Q: How does a binder grip a surface where oily side chains sit among negatively charged glutamates? That is the problem at this site on a GSKIP domain-containing protein from Hymenochaetaceae.

The target sequence is: MPSTSASPSSGSSSFFRTELEHALSEQLFGIAGYSMQSSATAHDASAAVTLLERVQIIITLTIRGYQVTGGPVPANENPEFEDLEALLQHYSPMYNTKRTELLVAKLSAESVSDSSW

The starting design, a 93-residue minibinder, is: SLEEELEEEFEGYSDEEVLEIIKEGLKKITKSQFEEIIEILIEIMKENPEAYMFRIGFRRAAKKGDRKYFLEILENSPKAAKLFASLLINYLN

The two are predicted to dock like this:
Amino acid sequence: MPSTSASPSSGSSSFFRTELEHALSEQLFGIAGYSMQSSATAHDASAAVTLLERVQIIITLTIRGYQVTGGPVPANENPEFEDLEALLQHYSPMYNTKRTELLVAKLSAESVSDSSW
Amino acid sequence: SLEEELEEEFEGYSDEEVLEIIKEGLKKITKSQFEEIIEILIEIMKENPEAYMFRIGFRRAAKKGDRKYFLEILENSPKAAKLFASLLINYLN
Repeated sequence: MPSTSASPSSGSSSFFRTELEHALSEQLFGIAGYSMQSSATAHDASAAVTLLERVQIIITLTIRGYQVTGGPVPANENPEFEDLEALLQHYSPMYNTKRTELLVAKLSAESVSDSSW
Repeated sequence: SLEEELEEEFEGYSDEEVLEIIKEGLKKITKSQFEEIIEILIEIMKENPEAYMFRIGFRRAAKKGDRKYFLEILENSPKAAKLFASLLINYLN
């Protein structure tokens, strides 16, 4: 059974790491790259993310959502976001540009209705 | 509570049985309906941190239509699985 290789940690202890990595992997069009930090716990997970602006930030995911917790950002004004896209839109003008370009391209391609999933 | 009533619908079911019911029920709804049921689930779980913590994953899975990832997340929370199964069955009936 292919899904039996679950982590030896408790079921919830790896969720934040898995979710953060999945979310970041979907954003490769709009970031330069990312590297997961090895210090995940049942309550948080973090990744070093290099923005298109050539700036590295640390993104941490917890029950409160996504938050920048490190990098060249104001120490006391880093809001929590419910999704990674919102965080990246807040900190990265180049991400916004790339995201808009992608959305415009998808609108052209999505003229045919398709609810299959 | 509503949460308790919904969870009680699957009292006595194994975690595997609940997940299989969900897997089959998901075949009977559209992606848009899946997203709608997920938002109801999140609202019901708001006061339960053990289930609510997974809301971020539930939303992303629903937006992507990623049934496999959704089921994997539910393995971490039998309570969320039972609640979703109850909502899904009530929706289909």

A: It has to cover the oily groups while leaving the charges water or polar partners. At the start, binder helix 4 sets M53, F54 and I56 against the target's F15, F16, I63 and Y66, while its R55, R59, R60 and K64 face the target's E82, E19 and E26. Helix 5 adds contacts alongside, and other binder residues meet the target's terminal W117. All structures and outcomes here are computed predictions, with no affinity measured.

Q: Each trial mutates the baseline, meaning the best binder so far. What do T30L, K31E and F54I do?

A: Predicted affinity decreases sharply, and no reliable complex emerges. Binder F54 rests on target F15, while K31 and, faintly, T30 touch target W117. Isoleucine may be a poor substitute for the aromatic ring, but the charge reversal at 31 could also matter.

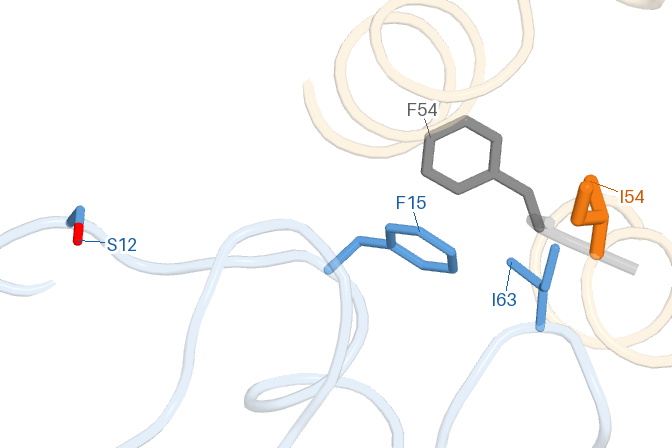
F54I is shown near target S12, F15 and I63, with the old side chain gray, the new one orange and target residues blue. These views use one predicted model apiece and draw its polar contacts as dashes; the text goes by what most predictions agree on, which may be fewer bonds.

Q: What about G57K with G65S?

A: The pair is predicted to be severely damaging, leaving the binder's placement uncertain. G57 in helix 4 grazes target F15 and E19, and loop residue G65 grazes target W117. Lysine might seem a match for the glutamate, but there may be no room for it.

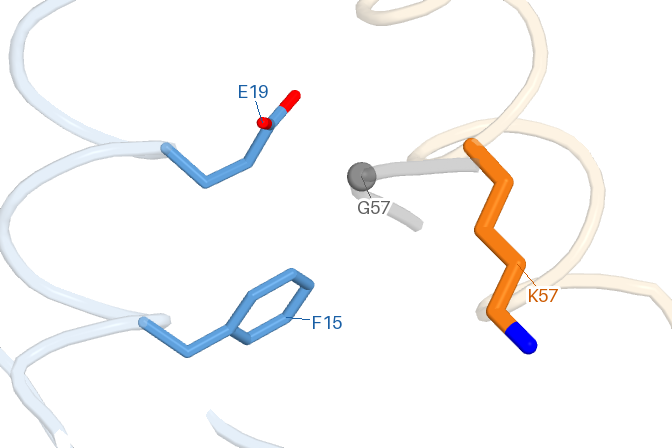
G57K is shown beside target F15 and E19.

Q: How do I56T, K64A and Y69K fare?

A: They score far below the baseline, with no dependable pose. In the baseline, I56 lies against target E19 and Y66, K64 forms a salt bridge with target E26, and Y69 hydrogen-bonds to target E19 and leans on H22. Packing, charge and hydrogen bonding change together, so the blame cannot be divided.

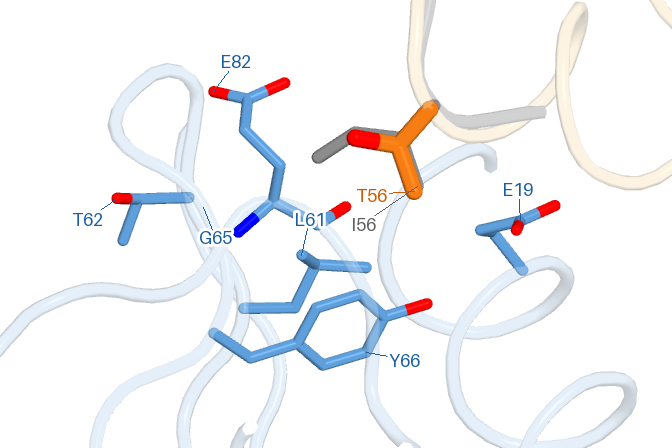
I56T is overlaid on the earlier pose, near target E19, L61 and Y66.

Q: And D15L with L41Y?

A: Predicted affinity increases, and both mutations enter the baseline. Position 15 in binder helix 2 and position 41 in helix 3 have no lasting contact with the target before or after, so the contacts do not explain the gain.

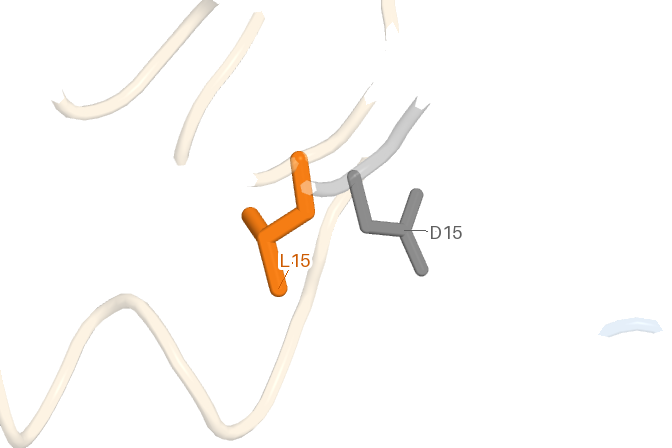
D15L is shown with no target residue near enough to draw.

Q: What happens with I56H and R67Y?

A: They are predicted to impair binding. H56 still packs against target E19 and Y66, and trades contact with target G65 for a hydrogen bond to the E82 backbone. In helix 5, Y67 gives up the arginine's packing and backbone hydrogen bond with target W117. Either that loss or a polar ring at 56 could outweigh the new bond.

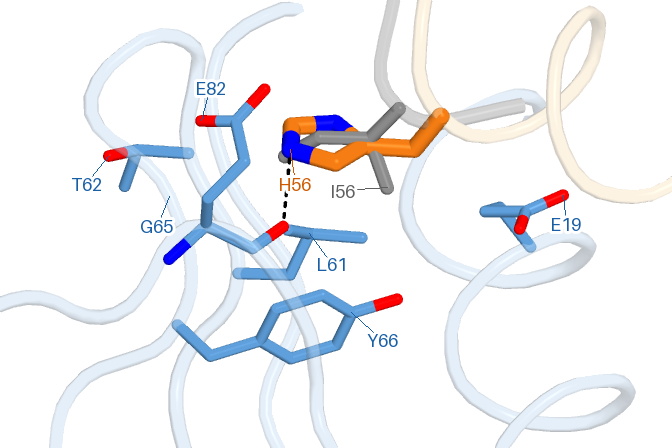
I56H is shown among target E19, G65, Y66 and E82.

Q: Where do R55M and N76M land?

A: They score below the baseline. M76 in helix 5 reaches target F15 and T18, whereas asparagine only skims G11 and S12. However, M55 forfeits the salt bridge to target E82 and the hydrogen bond to the I63 backbone. Nearby packing shifts too, with binder I56 leaving target Y66 for I63, which suggests that R55 helps seat helix 4.

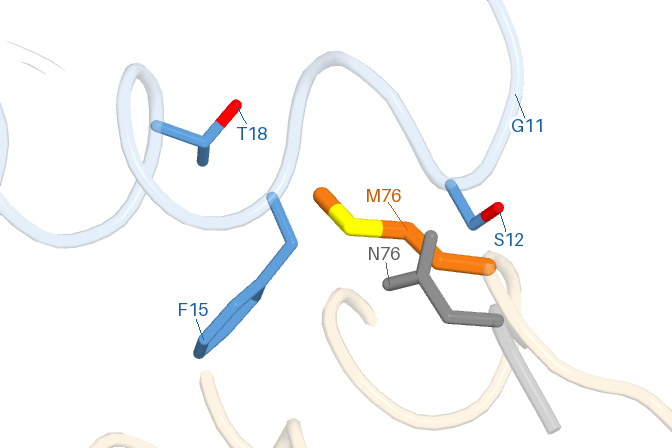
N76M is shown with target G11, S12, F15 and T18.

Q: What of Y52F, G57V, G65A and R67A together?

A: These are predicted to diminish binding greatly, and the binder cannot be placed with confidence. Y52 ordinarily touches target I63, and R67 holds target W117, with G65 close by. Valine at 57 may crowd target F15 and E19, though this trial cannot isolate that effect.

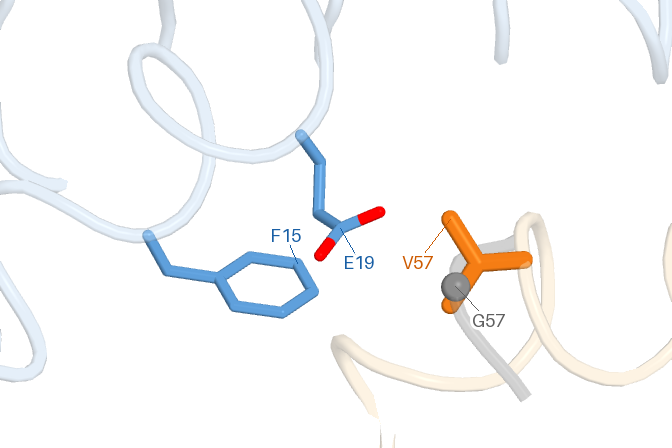
G57V is shown next to target F15 and E19.

Q: How does the design respond to E36I and F54K?

A: Predicted affinity decreases steeply, with no trustworthy complex to inspect. Binder E36 has no regular target partner, so suspicion falls more on F54K, which puts a charge where an aromatic ring meets target F15.

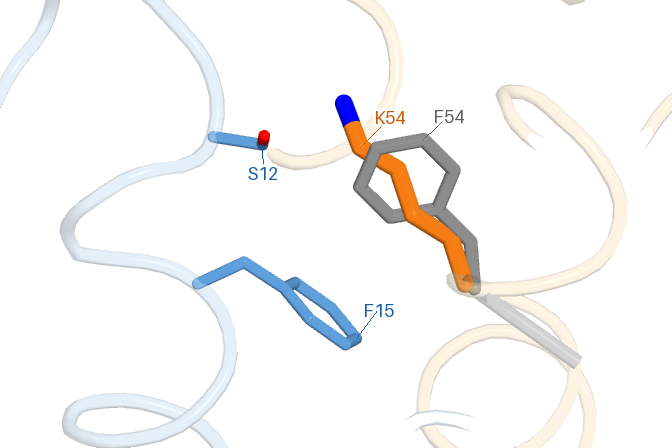
F54K is shown near target S12 and F15.

Q: What about I29M, I56V and D66E?

A: The set is predicted to be highly damaging, and no clear pose results. I29 makes a backbone hydrogen bond with target W117, which binder D66 just brushes, while I56 fits against target E19, G65 and Y66. Valine may underfill that spot, but the contacts do not readily explain so large a loss from conservative changes.

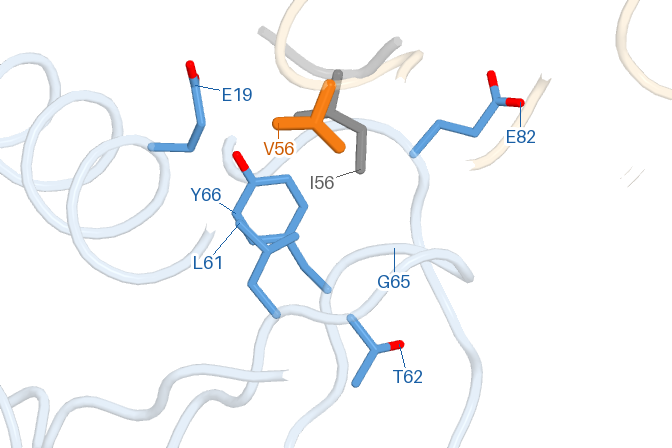
I56V is shown among target E19, G65 and Y66.

Q: And R55E with I73L?

A: This variant scores far below the baseline and lacks a credible bound arrangement. Glutamate at 55 would turn a salt bridge with target E82 into likely repulsion, and its side chain cannot donate arginine's hydrogen bond to the target's I63 backbone. I73L also reshapes a helix 5 contact with target F15.

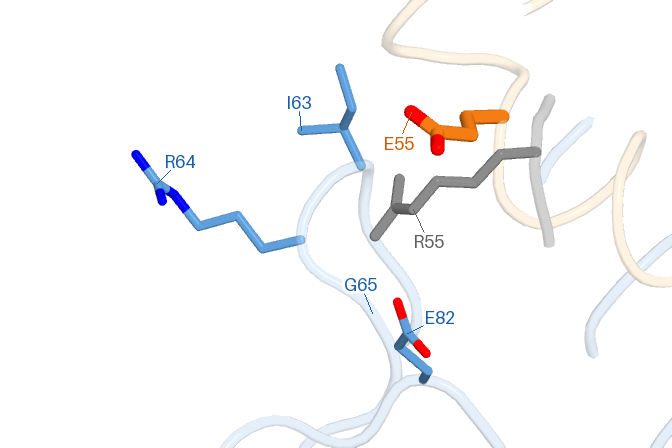
R55E is shown with target I63, R64, G65 and E82.

Q: What follows from R55G and R59M?

A: They are predicted to impair binding severely, leaving the pose unresolved. Both arginines pair with target E82, and neither replacement carries a charge. Leaving that acid without its partners is a plausible cause, and glycine may also loosen helix 4.

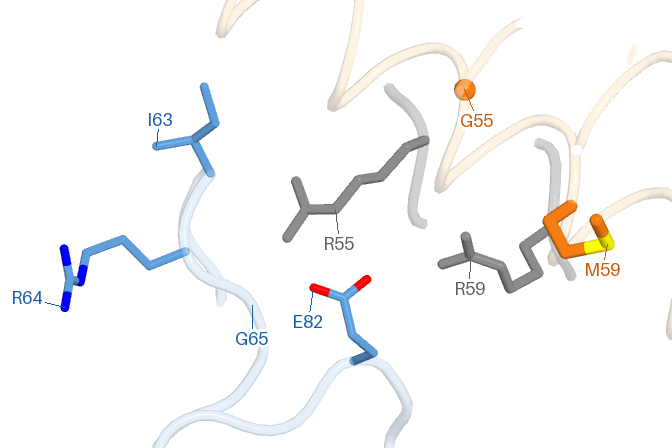
R55G and R59M are overlaid on the earlier pose, near target I63 and E82.

Q: How about L26F, F34W, G57H and R59H?

A: Predicted affinity decreases greatly, and the complex becomes uncertain. L26 and F34 both touch target W117, and both grow larger. G57H adds a ring close to target F15 and E19, while the mostly neutral histidine at 59 is unlikely to keep the salt bridge to target E82.

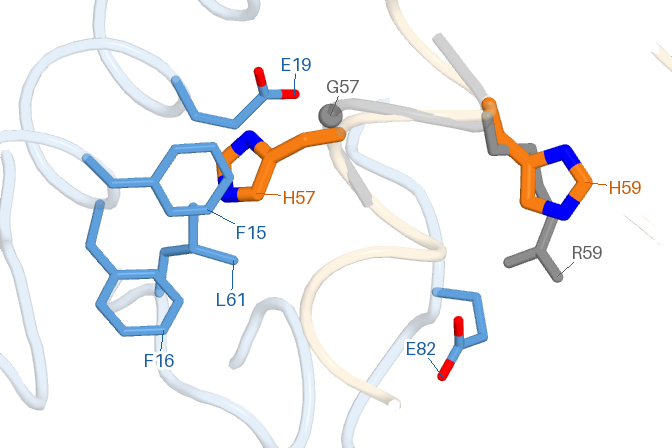
G57H and R59H are overlaid on the earlier pose, near target F15, E19 and E82.

Q: What do S32E and N76Q bring?

A: They are predicted to be tolerated, scoring about level with the baseline, and are not kept. Position 32 stays clear of the target. Q76 reaches further than asparagine, packing against target F15 and hydrogen-bonding to its backbone, and binder M53 also gains contact with that ring. Extra contacts do not guarantee a better prediction.

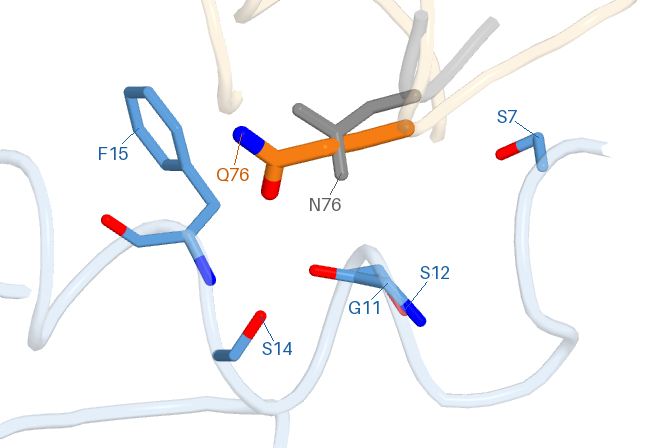
N76Q is shown with target G11, S12, S14 and F15.

Q: And M53I with F54V?

A: That pair is predicted to diminish binding drastically, with no convincing pose. M53 covers target F16 and I63, and F54 covers target F15. Both replacements are shorter and branch near the backbone, so they may reach this patch poorly and suit the helix less well.

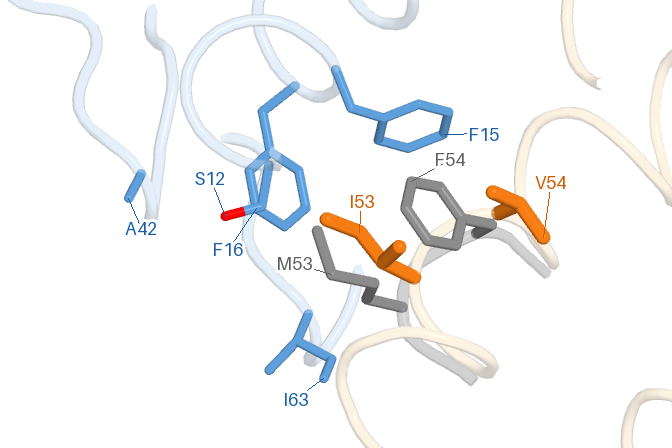
M53I and F54V are shown near target F15, F16 and I63.

Q: What is the outcome for T30F, F54L, G57F and R60E?

A: They score far below the baseline, without a reliable placement. R60 forms salt bridges with target E19 and E26 and hydrogen-bonds to H22, so glutamate there would probably be repelled. The trial also removes the ring at 54 and adds bulk at 57 and 30, and any of these could contribute.

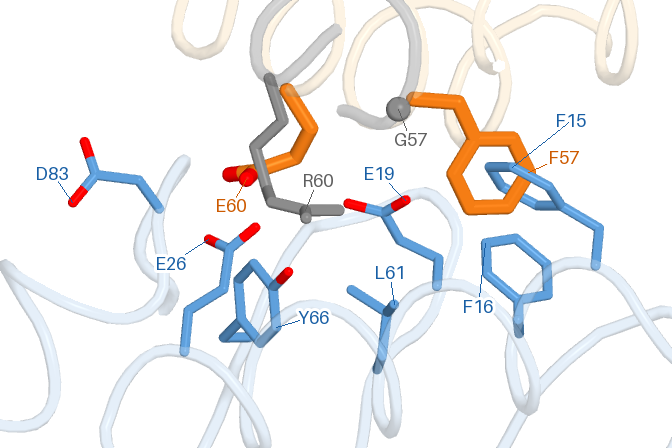
R60E and G57F are overlaid on the earlier pose, near target F15, E19 and E26.

Q: How do S32E, E36K, I38T and M53K compare?

A: Predicted affinity decreases. The three helix 3 positions make no sustained target contact in either form. K53 still lies against target F16 and I63, but a charge probably suits those oily neighbors less than methionine does. Elsewhere, binder I56 gains target L61, and binder K64 loses its salt bridge to target E26.

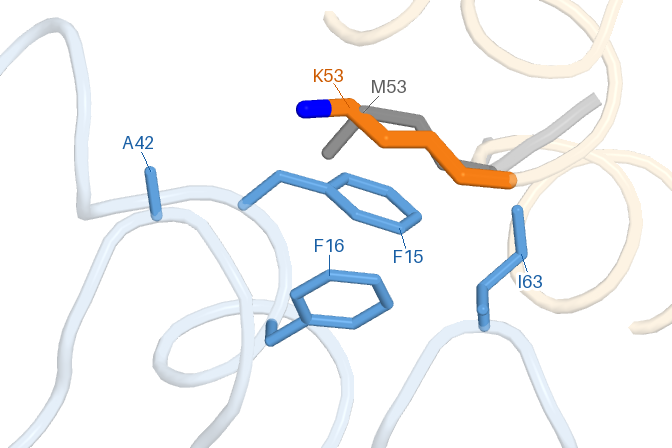
M53K is shown with target F15, F16, A42 and I63.

Q: What about L26M, I29Y and N76R?

A: Together they are predicted to boost binding, and they join the baseline. Where N76 only skims target G11 and S12, R76 hydrogen-bonds to the target's S13 backbone and lies against F15. Arginine's long stem and polar tip seem to suit this spot. M26 keeps contact with target W117, while Y29 loses the backbone bond to it.

Binder S32, M53 and R60 also gain contacts with target D114, F15 and E26, respectively, although binder K64 loses its salt bridge. No single mutation can take the credit.

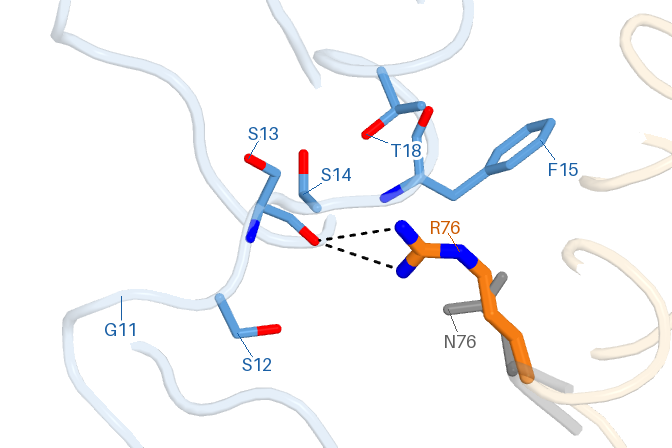
N76R is shown with target S13, F15 and T18.

Q: And Y29V, I44V, M45A and K63R?

A: The combination is predicted to be advantageous and is carried forward. V29 drops tyrosine's faint contact with target S116 and W117, and the other three positions have no steady target partner before or after. Binder A62 and F70 also release target W117, and S32 releases target D114. These losses do not explain the gain, but they suggest that some contacts with the target's tail are dispensable.

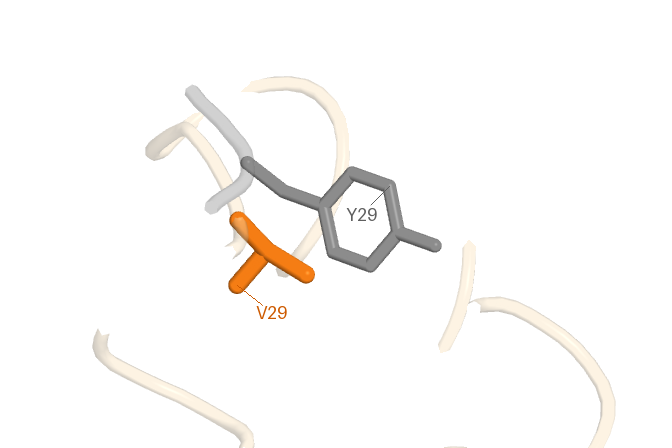
Y29V is shown with no target residue within drawing distance.

Q: What do Y69G and R76E do?

A: They are predicted to be very damaging. G69 loses tyrosine's packing against target T18 and H22 and its hydrogen bond to E19. E76 merely grazes target S14, giving up arginine's hydrogen bonds to target S13 and T18 and its contact with F15. Binder R60 gains packing against target E19, apparently too little to offset the losses along helix 5.

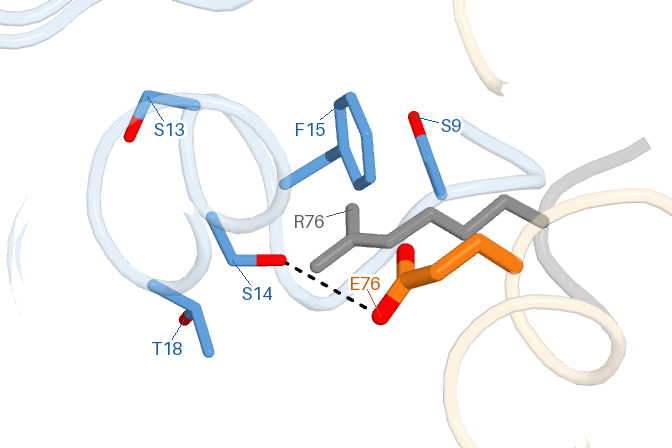
R76E is shown with target S13, S14, F15 and T18.

Q: Which design is best overall?

A: It is the baseline carrying D15L, L26M, I29V, L41Y, I44V, M45A, K63R and N76R relative to the start. It scores far above the starting design, and its interface is predicted with confidence.

Its sequence is: SLEEELEEEFEGYSLEEVLEIIKEGMKKVTKSQFEEIIEIYIEVAKENPEAYMFRIGFRRAARKGDRKYFLEILERSPKAAKLFASLLINYLN

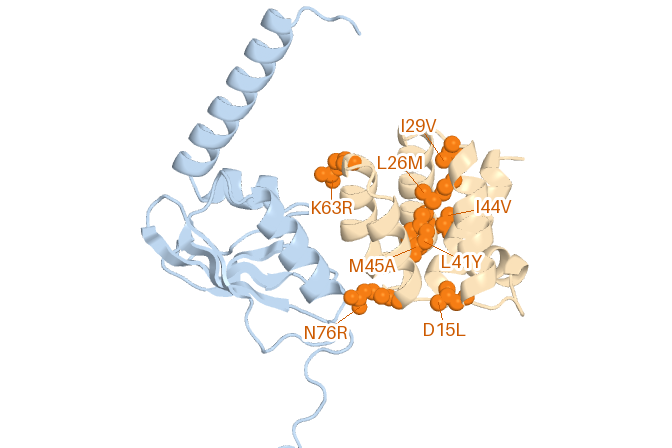
The final complex is shown with the target pale blue, the binder pale orange and side chains that differ from the start as orange spheres.

Q: So what does this target want from a binder?

A: The predictions favor a hydrophobic patch bordered by positive charge. On binder helix 4, that means aromatic Y52 and F54 and flexible M53 over the target's F15, F16 and I63, with isoleucine at 56 against target E19 and Y66. Arginines at 55 and 59 pair with target E82, R60 pairs with target E19 and E26, and K64 rests against E26. On helix 5, the favored residues are I73 against target F15 and side chains that both pack and hydrogen-bond: Y69 toward target T18, E19 and H22, and R76 toward target S13, F15 and T18.

The predictions disfavor acids at binder positions 55, 60 and 76, lysine or shorter branched residues at 53 and 54, replacements for I56 or Y69, and bulk in place of G57. Because every trial combines mutations, each of these preferences remains an inference.